Q: A phenylalanine sits among acidic residues in a loop of this target, a pyrin domain-containing protein from Percomorphaceae. The binder is an antibody Fv.

The target sequence, possibly a single domain, is: MASVKEVLFATLEELLPEQLNTFQWYLTSDVLEGFDHIPRGRINGVSRTSTVDLLVDTYGYNGAITITVTVLLKMKLKLRAETLQKKYAEGKTNFF

The starting design is: VH: QVQLVQSGAEVKKPGASVKVSCKGSGYEFKHYSIHWVRQAPGQRLEWIGEIRSYSGKTKYNQKFKGRVTLTVDISASTAYMELSSLRSEDTAVYYCARLNILPYLIRMLDIWGQGTLVTVSS VL: DVVMTQSPLSLPVTPGEPASISCRSSQSLVNFFGTTLLNWYLQKPGQSPQLLIYGVSNRASGVPDRFSGSGSGTDFTLKISRVEAEDVGVYYCMQALQLPYTFGQGTKVEIK

A model of the two together, with the target as the first chain:
């Protein structure tokens, strides 16, 4: 449980402020098939730690990883997406 | 442990409606969508629709032309499918299933309910 | 709608022998990220479908390693290296690329 949030936080910590804004924008949009968007009012101006908490609350541990990888790929941040996916696969075969 | 339990078999007349329940347990219900699939005797499985447990948003197979309504009660961890204007060809076993989505959008129906037989006869 | 076609539709097998089931889709099942959305299910007699294989070749939890999946694009195969009595039932392929999700006709595997 804590390891999933820590891995997500480390990933978001590597984003520049503009990249974090773009990441959060994707979470408010309906472009991610299979996932409900997060209302803008819930994510507007939130910190990286609050963004992680919101991801996990909205999507669960597996969903939070899935949507983060998906958004990073849409942002053309392939290396970051692959690093997150690898850490998720290595560390935990069963997060729930 | 992780399971979906459906309501019991129903016998209906043509023109009636049926409402089937699907209760989830052993997992956080709001994080997964529920999909409905039916299997008429001797036929392949047929997708009916989905409901996203978090938002209540739905998508339907056009074949059912607005005869199906999916709802969810998050506090009860229960999804419902209502099929109206029943016809004899709606006789089938109706399944609910949980959709799991993994990174790179790998999707599967990983947990299925036991099925609910709906018989439509005059 | 994506049409899924299985062969054979009936597959009598001798216990301990291999079995192979083919599935073909009417279009590529590869998504934007290069992932292939083909799944396999087993419906044992009197039971609901259960997930066997997801994403072409990944075994679901608890599925024995005698089950394997392969394929690409539009052509897919499920193999059982040594069929056991508990493997009887109807096997379905399913595409999860786009709605409506669609299933093959099923392949009935039975002991002869």
């Amino acid at each position: 449980m804590a390891s999933v949030k820590e891995v997500l936080f480390a990933t978001l910590e590597e984003l520049l402020p503009e990249q974090l804004n773009t990441f959060q924008w994707y979470l408010t949009s309906d472009v991610l098939e299979g996932f409900d968007h997060i209302p803008r009012g819930r994510i507007n101006g939130v910190s990286r730690t609050s963004t992680v908490d919101l991801l996990v609350d909205t999507y669960g541990y597996n969903g939070a990883i899935t949507i983060t990888v998906t958004v990073l790929l849409k942002m053309k941040l392939k290396l970051r997406a692959e690093t997150l996916q690898k850490k998720y696969a290595e560390g935990k075969t069963n997060f729930f | 442990q992780v399971q979906l339990v459906q309501s019991g078999a129903e016998v209906k007349k043509p023109g009636a409606s049926v409402k089937v329940s699907c209760k989830g347990s052993g997992y956080e219900f709001k994080h997964y969508s529920i999909h409905w699939v039916r299997q008429a005797p001797g036929q392949r499985l047929e997708w009916i629709g989905e409901i996203r447990s978090y938002s209540g948003k739905t998508k339907y197979n056009q074949k059912f032309k607005g005869r199906v309504t999916l709802t969810v009660d998050i506090s009860a961890s229960t999804a419902y499918m209502e099929l109206s204007s029943l016809r004899s060809e709606d006789t089938a076993v109706y399944y609910c299933a949980r959709l799991n989505i993994l990174p790179y959008l790998i999707r599967m129906l990983d947990i299925w309910g036991q099925g609910t037989l709906v018989t439509v006869s005059s | 709608d994506v049409v899924m076609t299985q062969s054979p539709l009936s597959l009598p097998v001798t216990p301990g022998e291999p079995a192979s089931i083919s599935c073909r889709s009417s279009q590529s099942l590869v998504n934007f990220f290069g992932t292939t959305l083909l799944n396999w299910y087993l419906q044992k007699p009197g039971q609901s479908p259960q997930l066997l294989i997801y994403g072409v070749s990944n075994r679901a939890s608890g599925v024995p390693d005698r089950f394997s999946g392969s394929g690409s694009g539009t052509d897919f195969t499920l193999k059982i290296s040594r069929v056991e009595a508990e493997d009887v039932g109807v096997y379905y392929c399913m595409q999860a690329l786009q709605l409506p999700y669609t299933f093959g006709q099923g392949t009935k595997v039975e002991i002869k």

How do they meet?

A: Every structure and outcome here is a model's prediction, and none is a laboratory measurement. Numbering runs sequentially along each chain, and binder residues are marked heavy or light.

That phenylalanine is target F35, and heavy I101 rests against it. Around it, heavy K57, R107 and R52 form salt bridges with target D30, E33 and D36, respectively. Heavy K30 and H31 meet the target around D57, while heavy P103, heavy Y104 and light F33 lie along its helices.

Q: What does the first round, heavy H31T with heavy S55H, do?

A: It comes out far behind in the prediction. Originally, heavy H31 hydrogen-bonds to the target's D57 backbone and lies against Y59 and G60, while heavy S55 hydrogen-bonds to target D36. With both replaced, the model cannot place the binder reliably, and neither swap can be blamed alone.

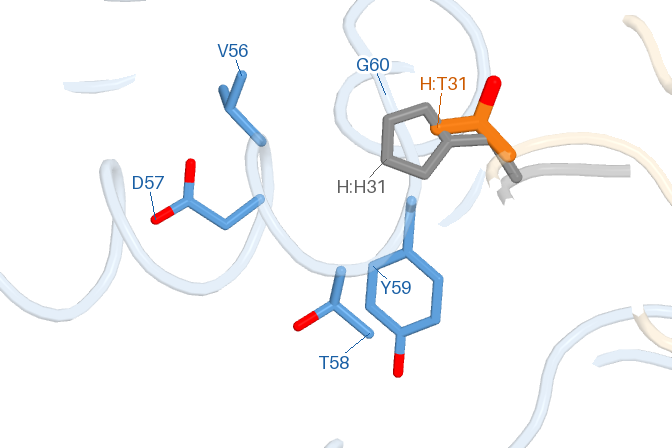
Heavy H31T is shown near target V56 through G60, with the old side chain gray, the new one orange and target residues blue. Here and below, any dashes link polar atoms that lie close in one sampled model; the text follows the consensus of the predictions, so the two can differ.

Q: And heavy P103M, in CDR-H3?

A: Predicted binding is essentially unchanged, so the starting design stays. Methionine touches target T66, V69 and Q85, just as proline does. Nearby gains and losses may cancel: heavy L105 reaches target F35, for example, while heavy I101 loses its backbone hydrogen bond to target T66.

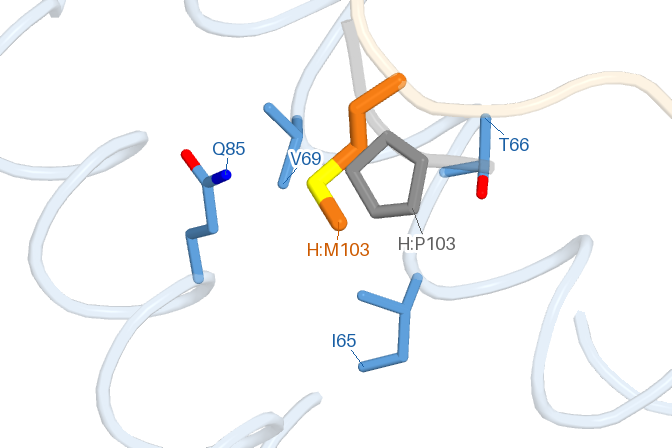
Heavy P103M is shown with target I65, T66, V69 and Q85.

Q: How about heavy N100F together with light F32E?

A: The pair comes out ahead in the prediction and becomes the best design so far. Neither old residue has a lasting contact. Now heavy F100 leans on target N62, and light E32, in CDR-L1, forms a salt bridge with target K74. The heavy I101 backbone also bonds to target N62, and heavy K59 replaces heavy R107 as the partner of target E33. This round cannot divide the credit.

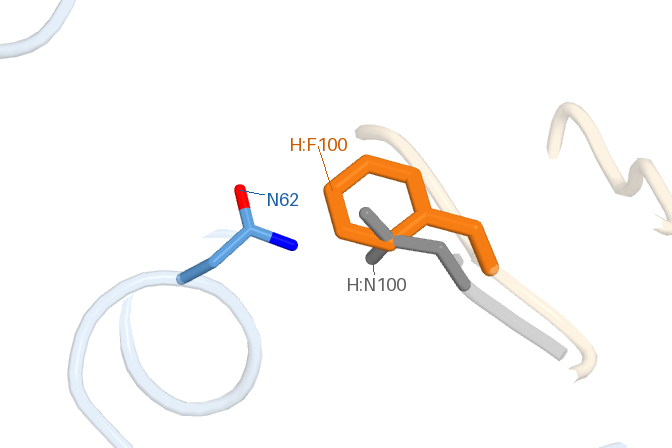
Heavy N100F is shown beside target N62.

Q: What happens with heavy H31N, in CDR-H1?

A: Predicted binding is reduced. Histidine hydrogen-bonds to the backbone of target D57 and G60 and covers Y59 and G60, whereas asparagine keeps only the Y59 contact. Heavy K30 also trades its salt bridge with target D57 for a hydrogen bond to the backbone. The ring probably combines reach and polarity in a way the smaller amide cannot.

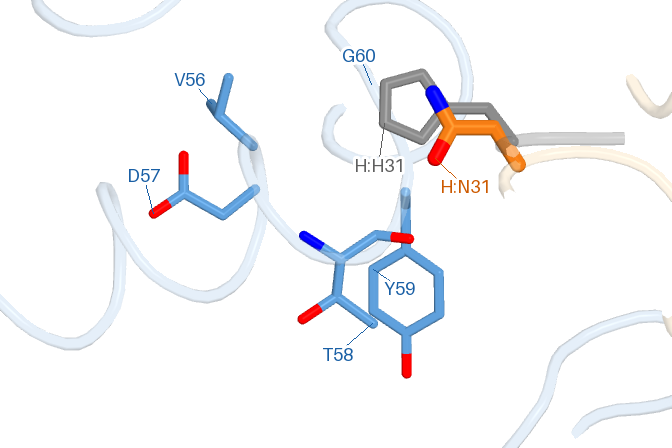
Heavy H31N is shown with target V56 through G60.

Q: Does heavy Y104F make a difference?

A: It comes out about level in the prediction and is not kept. Without the hydroxyl, the ring still meets target L73 and Q85 but leaves V69. Neither the hydroxyl nor that contact seems to matter much.

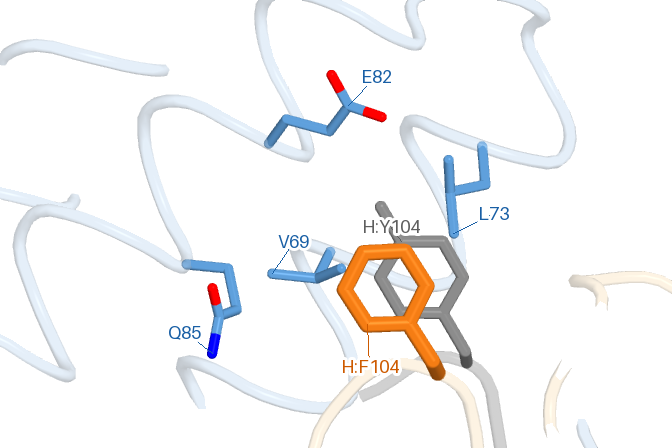
Heavy Y104F is shown with target V69, L73, E82 and Q85.

Q: What about putting the asparagine back, with heavy F100N?

A: Predicted binding is about the same, although this position and the heavy I101 backbone both lose touch with target N62. That points to light F32E as the main source of the earlier gain, perhaps through charge pairing. The best design so far retains heavy F100.

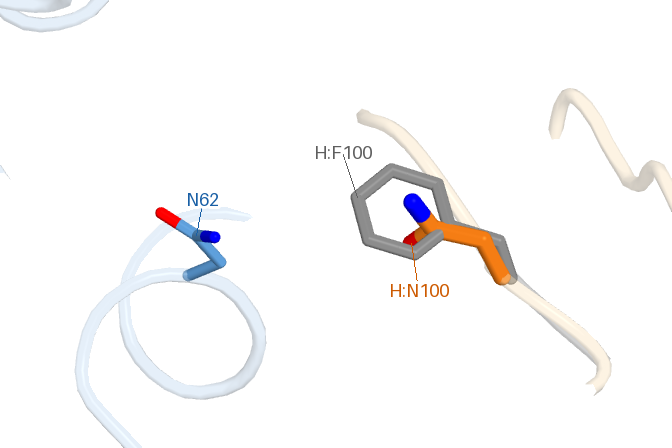
Heavy F100N is shown beside target N62.

Q: How do heavy R52K and light F33R fare together?

A: The design is far less likely to bind, by the model. Heavy R52, in CDR-H2, normally lies over target G34, bonds to the F35 backbone and pairs with D36. Light F33 covers target T70, L73 and K74. After the swaps, no dependable arrangement emerges. Lysine may lack arginine's bonding geometry, or the new arginine may be repelled by target K74, but the effects are not separated.

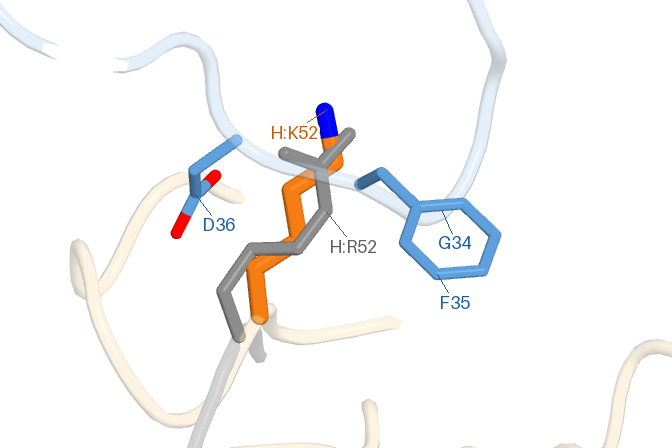
Heavy R52K is shown with target G34, F35 and D36.

Q: And heavy R52H alone?

A: It underperforms badly in silico. Histidine touches only target G34, giving up the D36 salt bridge and the bond to the F35 backbone. Heavy K57 and K59 lose their salt bridges too. A long, positive side chain here appears to hold the whole acidic loop against the binder.

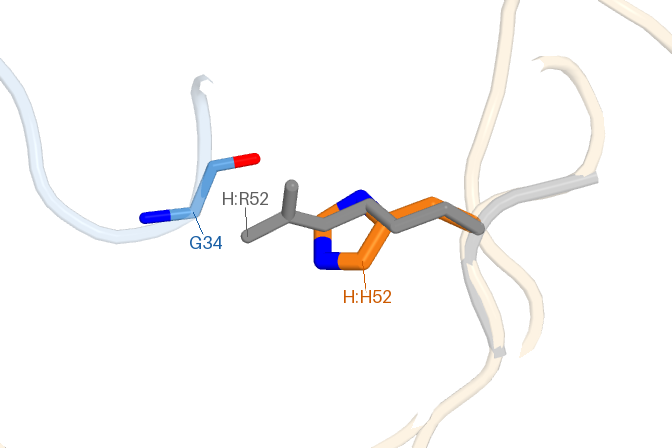
Heavy R52H is shown near target G34, with the old binder laid onto the new pose.

Q: What comes of heavy Y104E?

A: Predicted binding is improved, and the swap is carried forward. Tyrosine lies against target V69, L73 and Q85, while glutamate only grazes Q85. Its neighbor, heavy P103, leaves target T66 and V69 for I65 and gains a backbone hydrogen bond to target Q85. Heavy I101 also reaches target L32. Since phenylalanine changes little here, removing the ring may be what lets CDR-H3 settle differently.

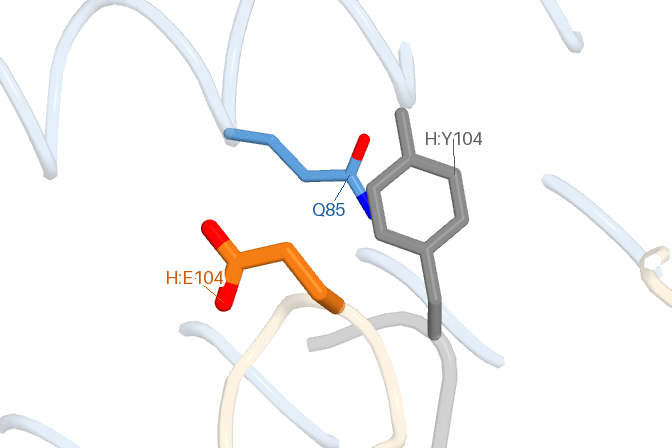
Heavy Y104E is shown near target Q85, with the old binder laid onto the new pose.

Q: How does light L99N, in CDR-L3, do?

A: It is computed to be roughly neutral, so leucine stays. Leucine rests against target E33, which asparagine hardly reaches. Close packing at this spot seems to contribute little.

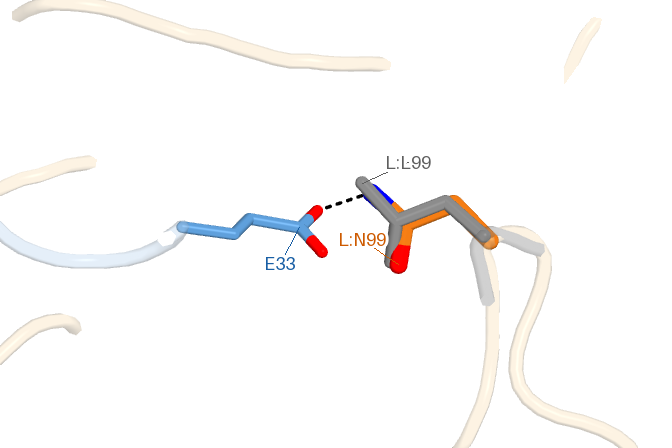
Light L99N is shown beside target E33.

Q: What about heavy I101V?

A: It outperforms in silico and joins the best design so far. Valine, one carbon smaller, lets go of target L32 but keeps the packing with F35 and T66 and the backbone hydrogen bonds to N62 and T66. Heavy K30 regains the salt bridge with target D57 that disappears with heavy Y104E. A compact branched side chain may fit more easily between the target's loop and helix.

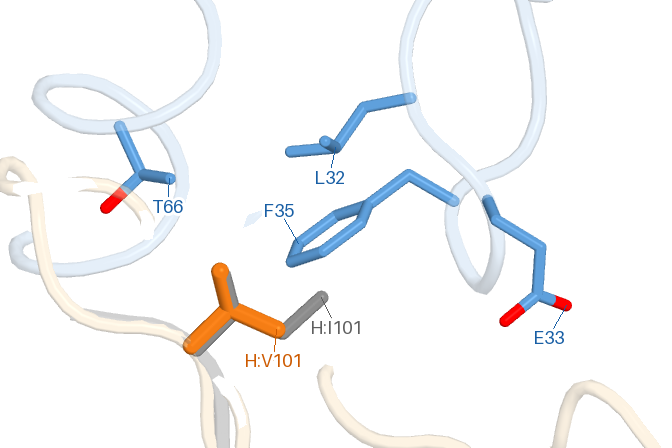
Heavy I101V is shown with target L32, E33, F35 and T66.

Q: And heavy L105T?

A: That swap is computed to be unfavorable. Leucine only brushes target T66, T70 and L73, and threonine brushes just T70, so direct contacts explain little. The cost may be indirect, since heavy K30 and R107 lose their salt bridges and heavy R52 its bond to the target's F35 backbone.

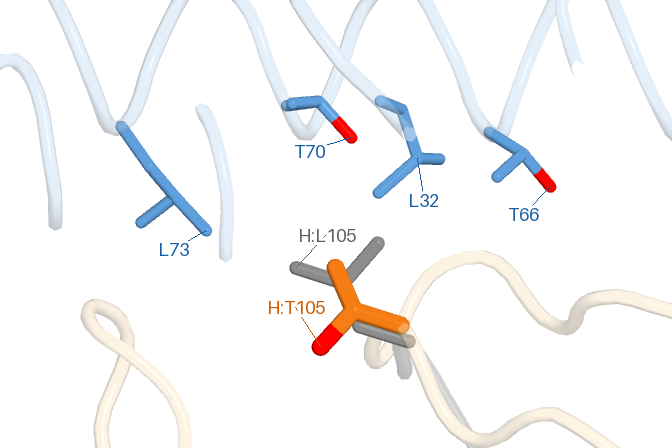
Heavy L105T is shown with target L32, T66, T70 and L73.

Q: Where does heavy Y54R land?

A: About level in the prediction, and it is not adopted. Tyrosine skims target D36, whereas arginine lies against target T58 and hydrogen-bonds to the backbone of D57 and T58. Heavy K30 loses its salt bridge with target D57, though, so one interaction may simply replace another.

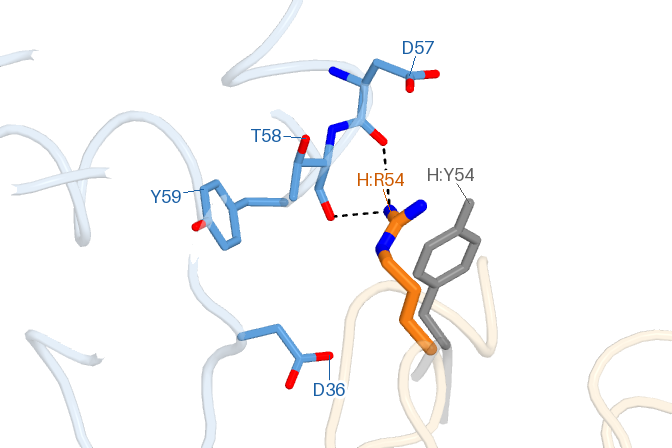
Heavy Y54R is shown with target D36, D57, T58 and Y59.

Q: What does a round with heavy R52A and heavy V101D give?

A: Predicted binding is sharply reduced. Alanine keeps none of arginine's contacts with target G34, F35 and D36. Aspartate retains the backbone bond to target N62 but loses valine's hold on F35 and T66. Removing a salt bridge and placing a charge against a hydrophobic patch could both hurt, in unknown shares.

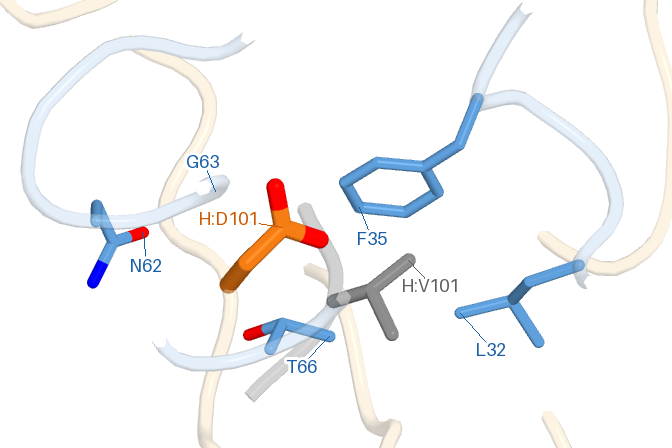
Heavy V101D is shown with target L32, F35, N62, G63 and T66.

Q: And heavy F100N with heavy R107P?

A: The pair comes out behind in the prediction. Asparagine exchanges packing against target N62 for a hydrogen bond to it. Proline loses everything arginine has with target E33: packing, a salt bridge and a bond to its backbone. Heavy F100N is neutral in an earlier design, so proline is the likelier cause, possibly also by constraining CDR-H3.

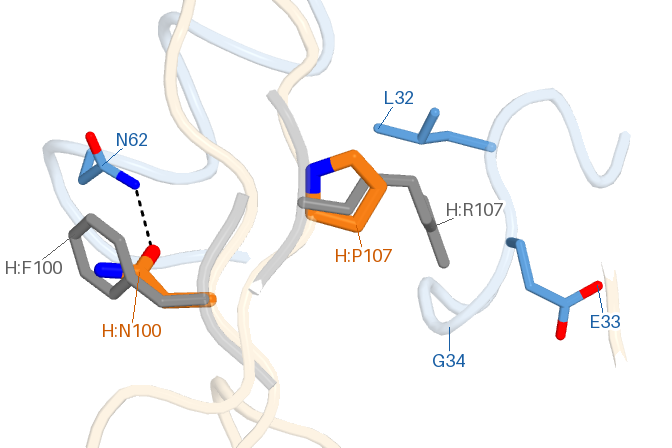
Heavy R107P and F100N are shown with target L32, E33, G34 and N62.

Q: How does heavy V101M turn out?

A: It is much less likely to bind, by the model. Methionine still touches target F35 and T66 and adds L32, but its backbone bond to T66 is gone. Heavy R52 and R107 also lose their bonds to the target loop's backbone. Isoleucine reaches target L32 too and trails valine, so extra length may crowd this spot.

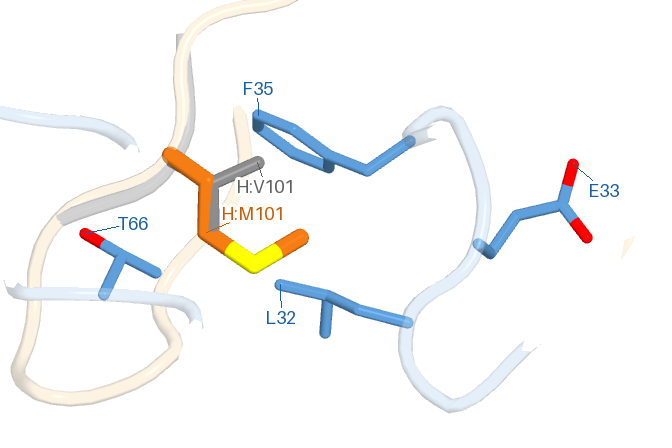
Heavy V101M is shown with target L32, E33, F35 and T66.

Q: What about light L97V?

A: Predicted binding is effectively unchanged, and leucine remains. Neither residue makes a persistent contact with the target. Heavy R107 loses its salt bridge with target E33 while heavy K59 moves against that residue, suggesting that this bridge alone is dispensable.

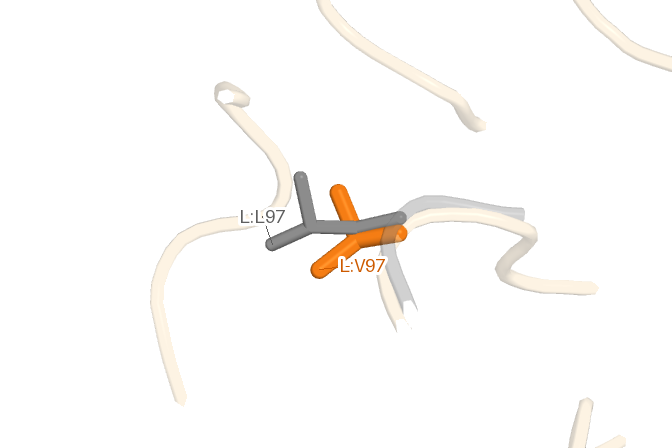
Light L97V is shown with no target residue close enough to draw.

Q: And heavy L99Y?

A: It performs about equally in silico and is not kept. Leucine scarcely reaches target E33 and G34, while tyrosine presses against both and bonds to the E33 backbone. Heavy R52 and R107 lose their own bonds to that loop's backbone, so the new contacts may merely substitute for old ones.

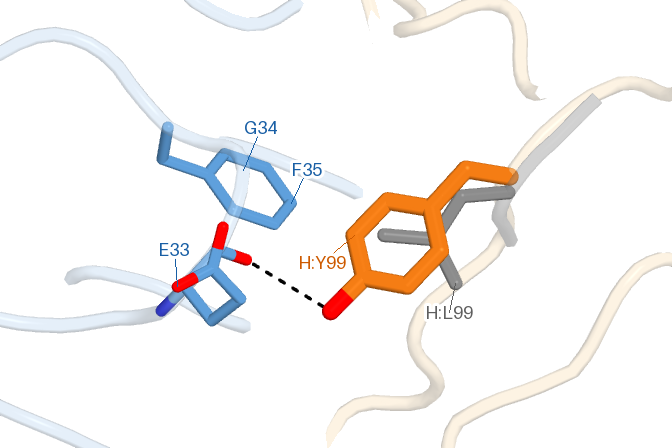
Heavy L99Y is shown with target E33, G34 and F35.

Q: Which design is best overall?

A: The one carrying heavy N100F, I101V and Y104E with light F32E. It comes out far ahead of the start in the prediction, with a confidently modelled interface.

Its sequence is: VH: QVQLVQSGAEVKKPGASVKVSCKGSGYEFKHYSIHWVRQAPGQRLEWIGEIRSYSGKTKYNQKFKGRVTLTVDISASTAYMELSSLRSEDTAVYYCARLFVLPELIRMLDIWGQGTLVTVSS VL: DVVMTQSPLSLPVTPGEPASISCRSSQSLVNEFGTTLLNWYLQKPGQSPQLLIYGVSNRASGVPDRFSGSGSGTDFTLKISRVEAEDVGVYYCMQALQLPYTFGQGTKVEIK

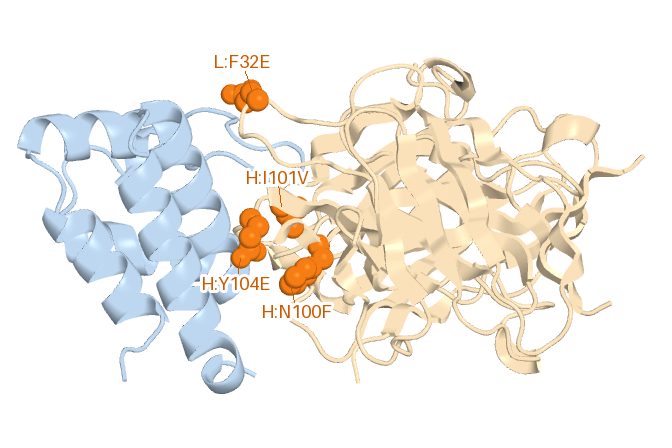
The whole final complex is shown with the target pale blue, the binder pale orange and side chains that differ from the start as orange spheres.

Q: What does this target want from a binder?

A: The predictions favor positive charge along its acidic loop, above all arginine at heavy 52 against target D36, supported by heavy K57 at target D30 and heavy R107 at target E33. Against target F35 and T66, they favor a small branched hydrophobe at heavy 101, with its backbone bonded to target N62 and T66. Histidine suits heavy 31, beside target Y59 and G60.

Glutamate is preferred to tyrosine at heavy 104, with heavy P103 ending up against target I65 and Y88. Glutamate probably helps at light 32 as well, although its bridge to target K74 is not among the final contacts.

The predictions argue against replacing heavy R52 or H31 and against methionine at heavy 101 or threonine at heavy 105. Less certainly, they disfavor aspartate at heavy 101 and proline at heavy 107. Added contacts bring no predicted benefit when they merely displace those already holding the target's loop.